# Designing a minibinder for human NSD2

Target, histone-lysine N-methyltransferase NSD2: MGGGPNTGRDKDHLLKYNVGDLVWSKVSGYPWWPCMVSADPLLHSYTKLKGQAASARQYHVQFFGDAPERAWIFEKSLVAFEGEGQFEKLCQESAKQAPTAAEKIKLLAPISGKLRAQWEMGIVQAEEAASMSVEERKAKFTFLYVGDQLHLNPQVAKEAGIAAEGGGENLYFQGSHHHHHH

Starting binder: DVDRRIRIFERRLDRSNSEESLLKLAISAIQSFMRFLRSKSSSLSKEELERIISLIQKMKKKLRKMQKNNRRRPALLQVLSVFRVRFRRILEAR

The two are predicted to dock like this:
Amino acid sequence: MGGGPNTGRDKDHLLKYNVGDLVWSKVSGYPWWPCMVSADPLLHSYTKLKGQAASARQYHVQFFGDAPERAWIFEKSLVAFEGEGQFEKLCQESAKQAPTAAEKIKLLAPISGKLRAQWEMGIVQAEEAASMSVEERKAKFTFLYVGDQLHLNPQVAKEAGIAAEGGGENLYFQGSHHHHHH
Amino acid sequence: DVDRRIRIFERRLDRSNSEESLLKLAISAIQSFMRFLRSKSSSLSKEELERIISLIQKMKKKLRKMQKNNRRRPALLQVLSVFRVRFRRILEAR
Repeated sequence: MGGGPNTGRDKDHLLKYNVGDLVWSKVSGYPWWPCMVSADPLLHSYTKLKGQAASARQYHVQFFGDAPERAWIFEKSLVAFEGEGQFEKLCQESAKQAPTAAEKIKLLAPISGKLRAQWEMGIVQAEEAASMSVEERKAKFTFLYVGDQLHLNPQVAKEAGIAAEGGGENLYFQGSHHHHHH
Repeated sequence: DVDRRIRIFERRLDRSNSEESLLKLAISAIQSFMRFLRSKSSSLSKEELERIISLIQKMKKKLRKMQKNNRRRPALLQVLSVFRVRFRRILEAR
């Protein structure tokens, strides 16, 4: 298990969030959005300091919905996700701190159009994830990358009813392109 | 031949009026997309890639309009999103 009192387990307990935790995230230009904390596929870390103080801590998150997006978000822009019922309060609280009337109006405006459909799908996914153990939600919802290339999650493919012709098709998605230049 | 298969999917998508037919069509299209990536990714034309991406977008739009009770619907939308990203990347490398 490793050396002194600062093992990986102890570090995880000192941090506000860990991989698989569900959070609301606020990104400029978007409404509060349901996300899951995950490791960055290139850096292999899920948290980092982008400055001198703990207030500069960021977490890597995946956005729920039908688009596989990810971002590094400052801790102050994250709130533990406990359900859709938090959304209105989050909007009201962040509007109180908005620097302009225009930003306040944006925070309180209803989500509409295509963005509404994506947001609603994300809520359904986040609530499903909340009903699972952390290990189960990580297995189902973590985006799979080989390098910077997104690959199909095997559990999602099975749930979609994608029958693997030839059995080992998941290995094929994980980089079976033979890029030999001779 | 890729272009002909895409046109078949486009026509079937336009005629799909039931949840079951749309789900079956999406699965069949996804299986074709896997084969295209496995055997033809470097030979797909810019036009073919654009049509595949457009087809995926149309399928996702129709799937979103289905009743939300079907558990297969959200999984199919996630799978289609992965393929859209994969084909988009190939197109951008052209």

All structures and outcomes here are computed, not measured, and real binding may differ.

## Design 1: R72T and A75K

Problem: Are the binder replacements R72T and A75K likely to harm binding relative to the reference (the best design so far, initially the starting binder)?

Solution: No, likely neutral, and the reference stays. R72 and A75, in binder helix 4, pack against target A160, and A75 also against E159. The binder adopts a different pose, with neither new residue making steady contact.

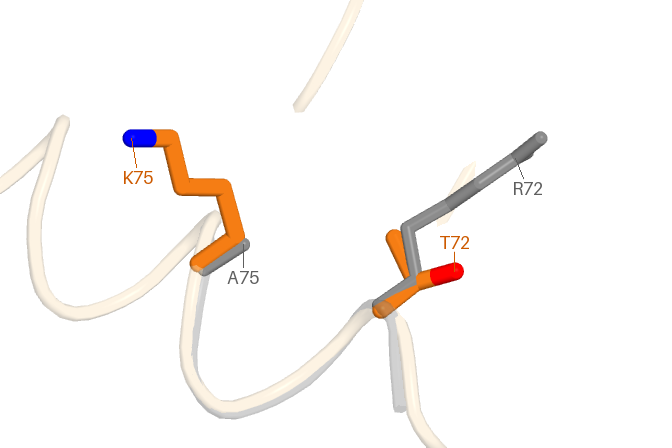
A75K and R72T, with the old binder overlaid on the new pose: old side chains are gray, new ones orange, and target residues, blue elsewhere, are too distant to appear. The close-ups each come from a single predicted structure, whose polar contacts are dashed; some don't hold up in repeat predictions, and the text doesn't count them.

## Design 2: I30V and V79M

Problem: Do I30V and V79M leave predicted binding unchanged?

Solution: No, it falls sharply. I30, in binder helix 2, rests on target I162, and V79 on target L152. The variant cannot be placed reliably. Valine may underfill one hydrophobic contact, or methionine crowd the other.

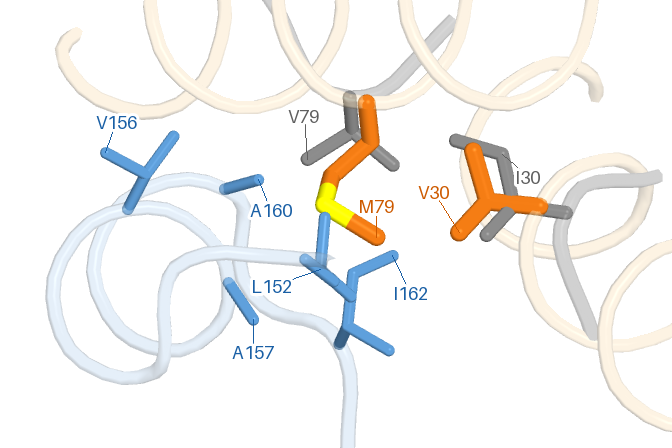
V79M and I30V overlaid on the reference pose, near target L152 and I162.

## Design 3: Q31W and V85L

Problem: What is the predicted effect of Q31W and V85L on binding?

Solution: Negative, strongly so. Q31 only grazes target A163, whereas W31 packs against target I162, as V79 now does. However, V85 touches target P68 and L150, and leucine keeps only P68, possibly costing more than the new packing supplies.

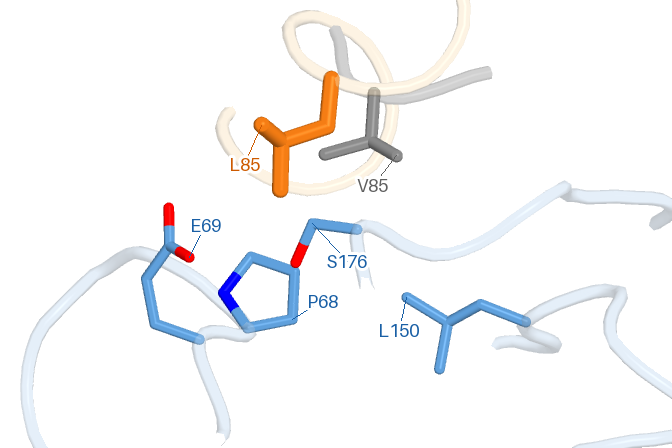
V85L beside target P68 and L150.

## Design 4: I30N and S41A

Problem: Is the I30N/S41A design predicted to be affinity-enhancing, affinity-reducing or neutral?

Solution: Affinity-reducing, by a wide margin, with no dependable pose. S41 has no steady target contact to lose, so suspicion falls on polar asparagine, a poor substitute for I30 against hydrophobic target I162.

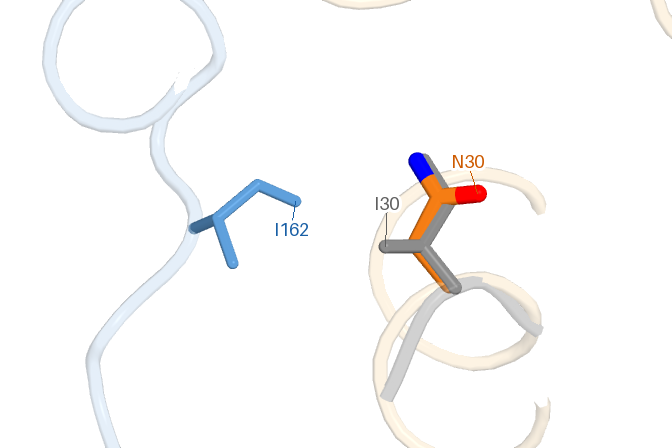
I30N overlaid on the reference pose, beside target I162.

## Design 5: L37I and A75F

Problem: Where is the L37I/A75F design predicted to land relative to the reference?

Solution: Far below it. L37 only brushes target F173, while A75 sits against target E159 and A160. Phenylalanine may be too bulky there, but the variant's placement is too uncertain to tell.

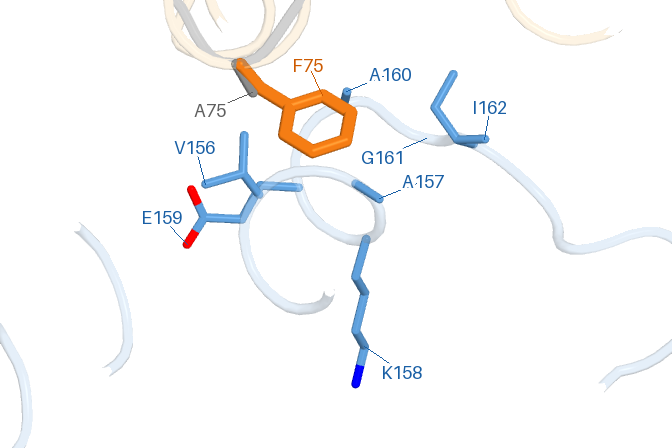
A75F overlaid on the reference pose, near target E159 and A160.

## Design 6: Q31K and P74T

Problem: Are Q31K and P74T expected to hold the target more firmly?

Solution: Yes, and this becomes the reference. K31 trades a glancing contact with target A163 for packing and a salt bridge with target E165. T74 grazes target E128, where proline made no steady contact, and binder V82 gains target H151. Charge pairing plausibly helps, though neither replacement is tested alone.

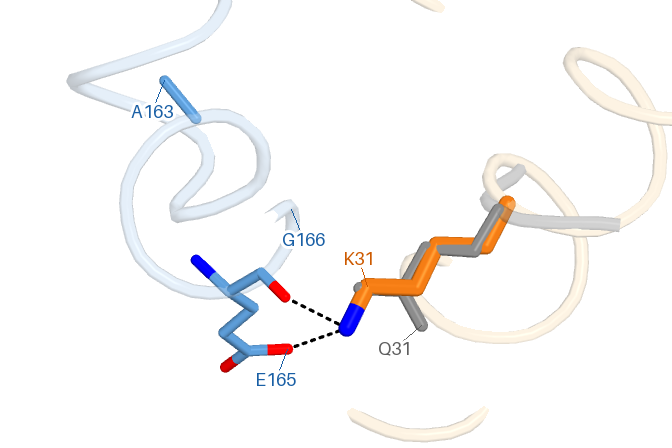
Q31K near target A163 and E165.

## Design 7: S39D and Q78I

Problem: Are S39D and Q78I likely to harm binding?

Solution: Yes, likely harmful. Binder position 39 makes no steady contact either way. I78 touches target V156, as glutamine does, but binder V82 loses target H151. Branched, nonpolar isoleucine may suit this partly polar site less well.

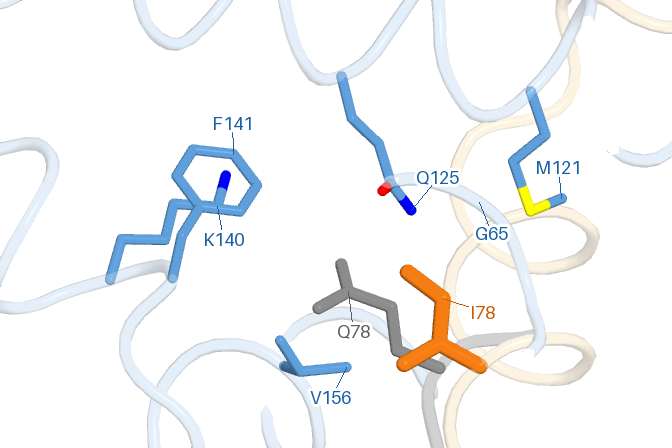
Q78I near target Q125, F141 and V156.

## Design 8: K68N and R84N

Problem: Do K68N and R84N leave predicted binding unchanged?

Solution: Yes, roughly, so the reference stays. The asparagines give up loop residue K68's contacts with target E120 and V124, and R84's salt bridge and backbone hydrogen bond with target D66. A new bridge from binder R71 to target E159 may compensate. Binder V82 again loses target H151, so that contact seems dispensable.

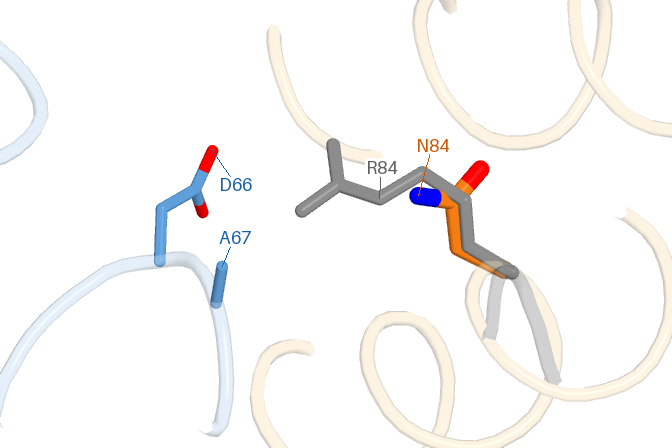
R84N beside target D66 and A67.

## Design 9: K31Y and R38T

Problem: How are K31Y and R38T predicted to affect binding?

Solution: Negatively. Y31 packs against target I162 and hydrogen-bonds to the A163 backbone, but forfeits the E165 salt bridge. T38 loses arginine's faint contact with target Q174, and binder M34 leaves target I162. Positive charge may serve better here than aromatic packing.

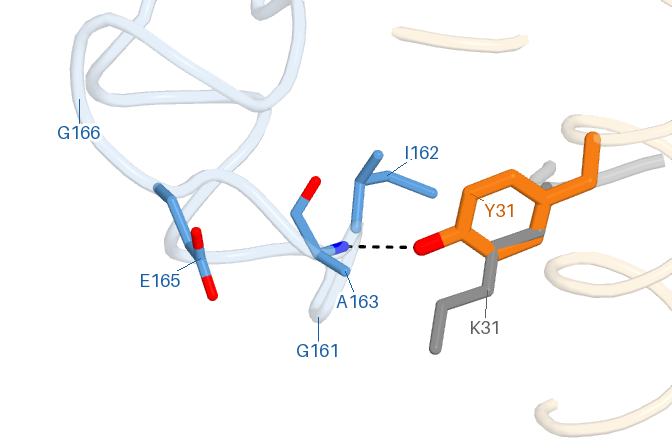
K31Y near target I162, A163 and E165.

## Design 10: R64K and R86H

Problem: Classify the R64K/R86H design by its predicted effect on affinity.

Solution: Affinity-reducing. In binder helix 3, K64 preserves the salt bridge to target D66 and adds packing on M121. H86 keeps the hydrogen bond to target L150's backbone but exchanges Q149 and F173 for Y172. Histidine's shorter reach is the likelier cost.

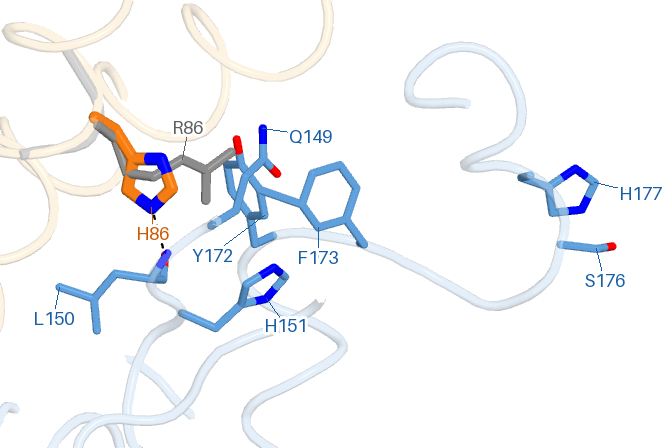
R86H near target Q149, L150, Y172 and F173.

## Design 11: R38K and V85I

Problem: Where does the R38K/V85I design land in predicted binding?

Solution: Below the reference. K38 no longer brushes target Q174. Like leucine earlier, I85 keeps target P68 but loses L150, suggesting that valine's size fits best. Target D66 also loses binder K60's backbone hydrogen bond and binder R84's salt bridge.

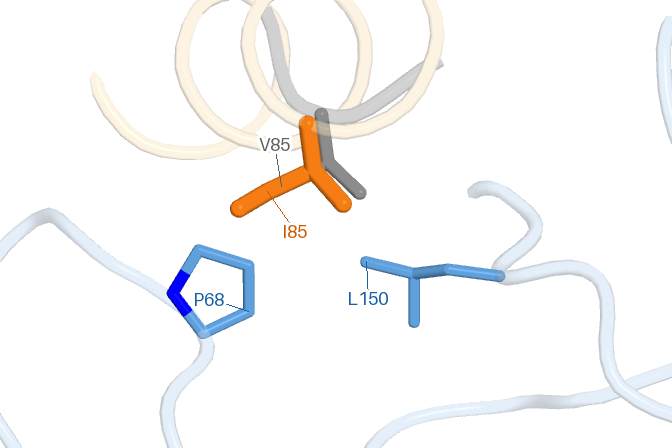
V85I beside target P68 and L150.

## Design 12: V85I and R86K

Problem: Should V85I and R86K give a firmer predicted hold on the target?

Solution: No, a much weaker one. The pose shifts and I85 again misses target L150. K86 hydrogen-bonds to the target's L150 and L171 backbones and retains F173, but loses Q149. The steeper drop than in design 11 suggests that lysine substitutes poorly for arginine's broad hydrogen-bonding group.

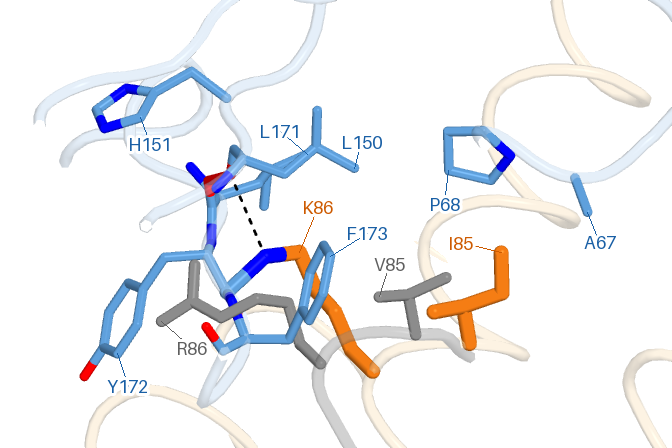
R86K and V85I near target P68, L150, L171 and F173.

## Design 13: I27Y and Q78L

Problem: Are I27Y and Q78L likely to be harmful to binding?

Solution: Yes, likely harmful. I27 only skims target A160 and E165, whereas Y27 packs against I162. L78 keeps target V156 but also lies against charged D66, which loses its bridge to binder R84. A nonpolar neighbor may suit that aspartate poorly.

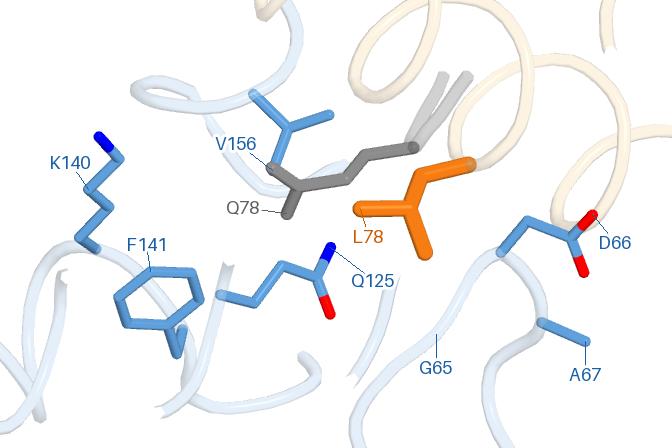
Q78L near target D66 and V156.

## Design 14: L76F and Q78F

Problem: Is binding expected to stay unchanged with L76F and Q78F?

Solution: No, it is expected to fall. F76 adds target I162 to A160, and F78 spreads from target V156 to D66, A67, P68 and F143. But the pose shifts, binder K60 loses target D66, and binder R64 approaches like-charged target K114. The added bulk seems to displace useful polar contacts.

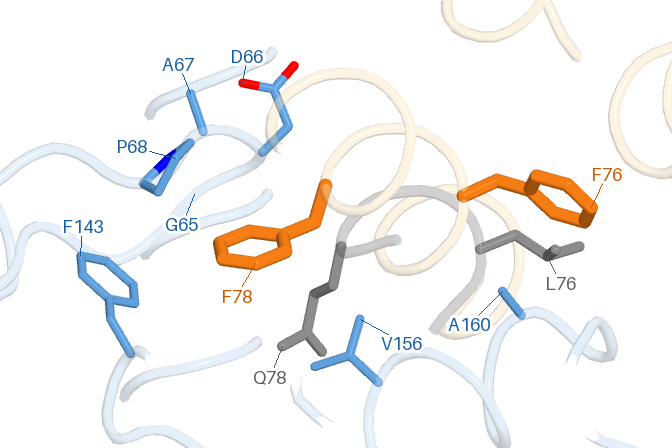
Q78F and L76F near target D66, F143, V156 and A160.

## Design 15: S39D and V79A

Problem: What is the predicted effect of S39D and V79A on binding?

Solution: Positive, making this the reference. A79 keeps target L152 but gives up valine's contact with I162. The pose shifts, and binder T74 hydrogen-bonds to target E128. D39 has no steady contact and also appears in the poorer design 7, so smaller alanine easing the fit is the likelier explanation.

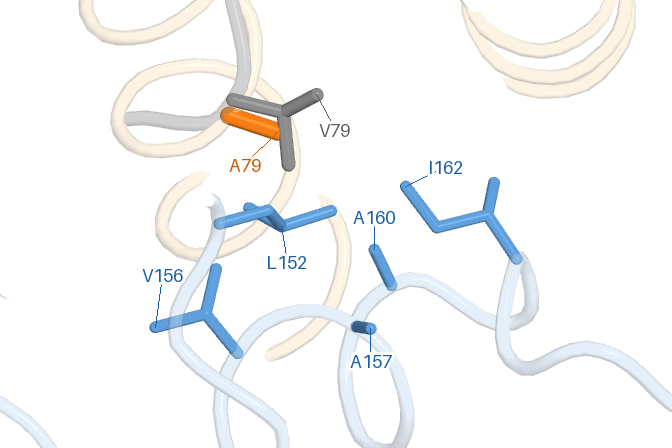
V79A near target L152 and I162.

## Design 16: R89S and R94M

Problem: Would the R89S/R94M design be predicted to enhance, reduce or preserve affinity?

Solution: Reduce it. Short, uncharged serine loses R89's salt bridge and backbone hydrogen bond with target D148, plus packing on Q149, the probable cause. Binder position 94 makes no steady contact either way. The pose shifts, separating binder T74 from target E128.

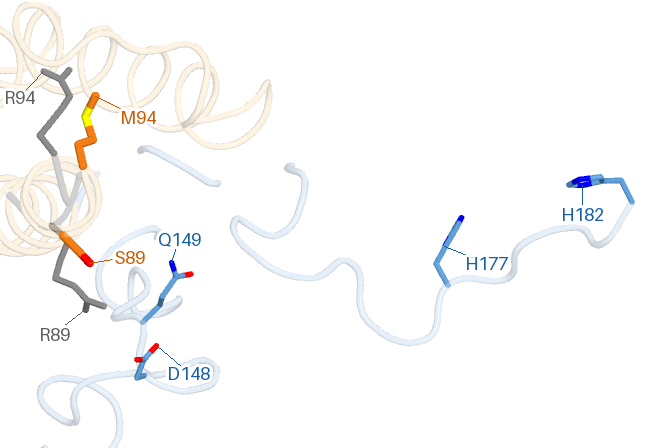
R89S and R94M, with target D148, Q149, H177 and H182.

## What the predictions favor

Design 15 is best overall, carrying Q31K, S39D, P74T and V79A. It has a confidently modelled interface and is predicted to bind far better than the start.

Final binder: DVDRRIRIFERRLDRSNSEESLLKLAISAIKSFMRFLRDKSSSLSKEELERIISLIQKMKKKLRKMQKNNRRRTALLQALSVFRVRFRRILEAR

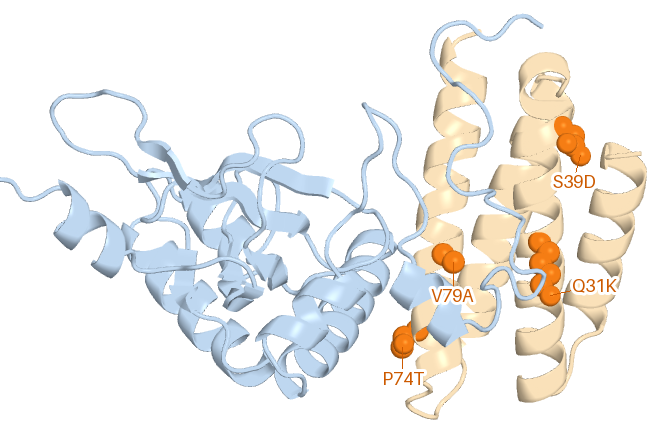
The final complex, with the target pale blue, the binder pale orange and replaced side chains as orange spheres.

Binder helix 4 carries most of the interface. The predictions favor compact nonpolar residues there: A75 against target E159 and A160, A79 against L152, V82 against L150 through L152, and V85 between P68 and L150. Binder L76, L77 and I30 add hydrophobic packing on target A160, M121 and I162, respectively.

Around this core, they favor basic side chains facing acidic ones: binder K60, R64 and R84 at target D66, R89 at D148, R71 at E159 and R38 at E169. Binder R86 and T74 hydrogen-bond to the target's L150 backbone and E128, respectively. Lysine fares best at binder position 31, although its bridge to target E165 is not among the final contacts.

The predictions discourage bulky hydrophobic residues at binder positions 75, 79 and 85, nonpolar substitutes for Q78, and shortening I30, R86 or R89. Because replacements come in pairs, these individual preferences remain inferences.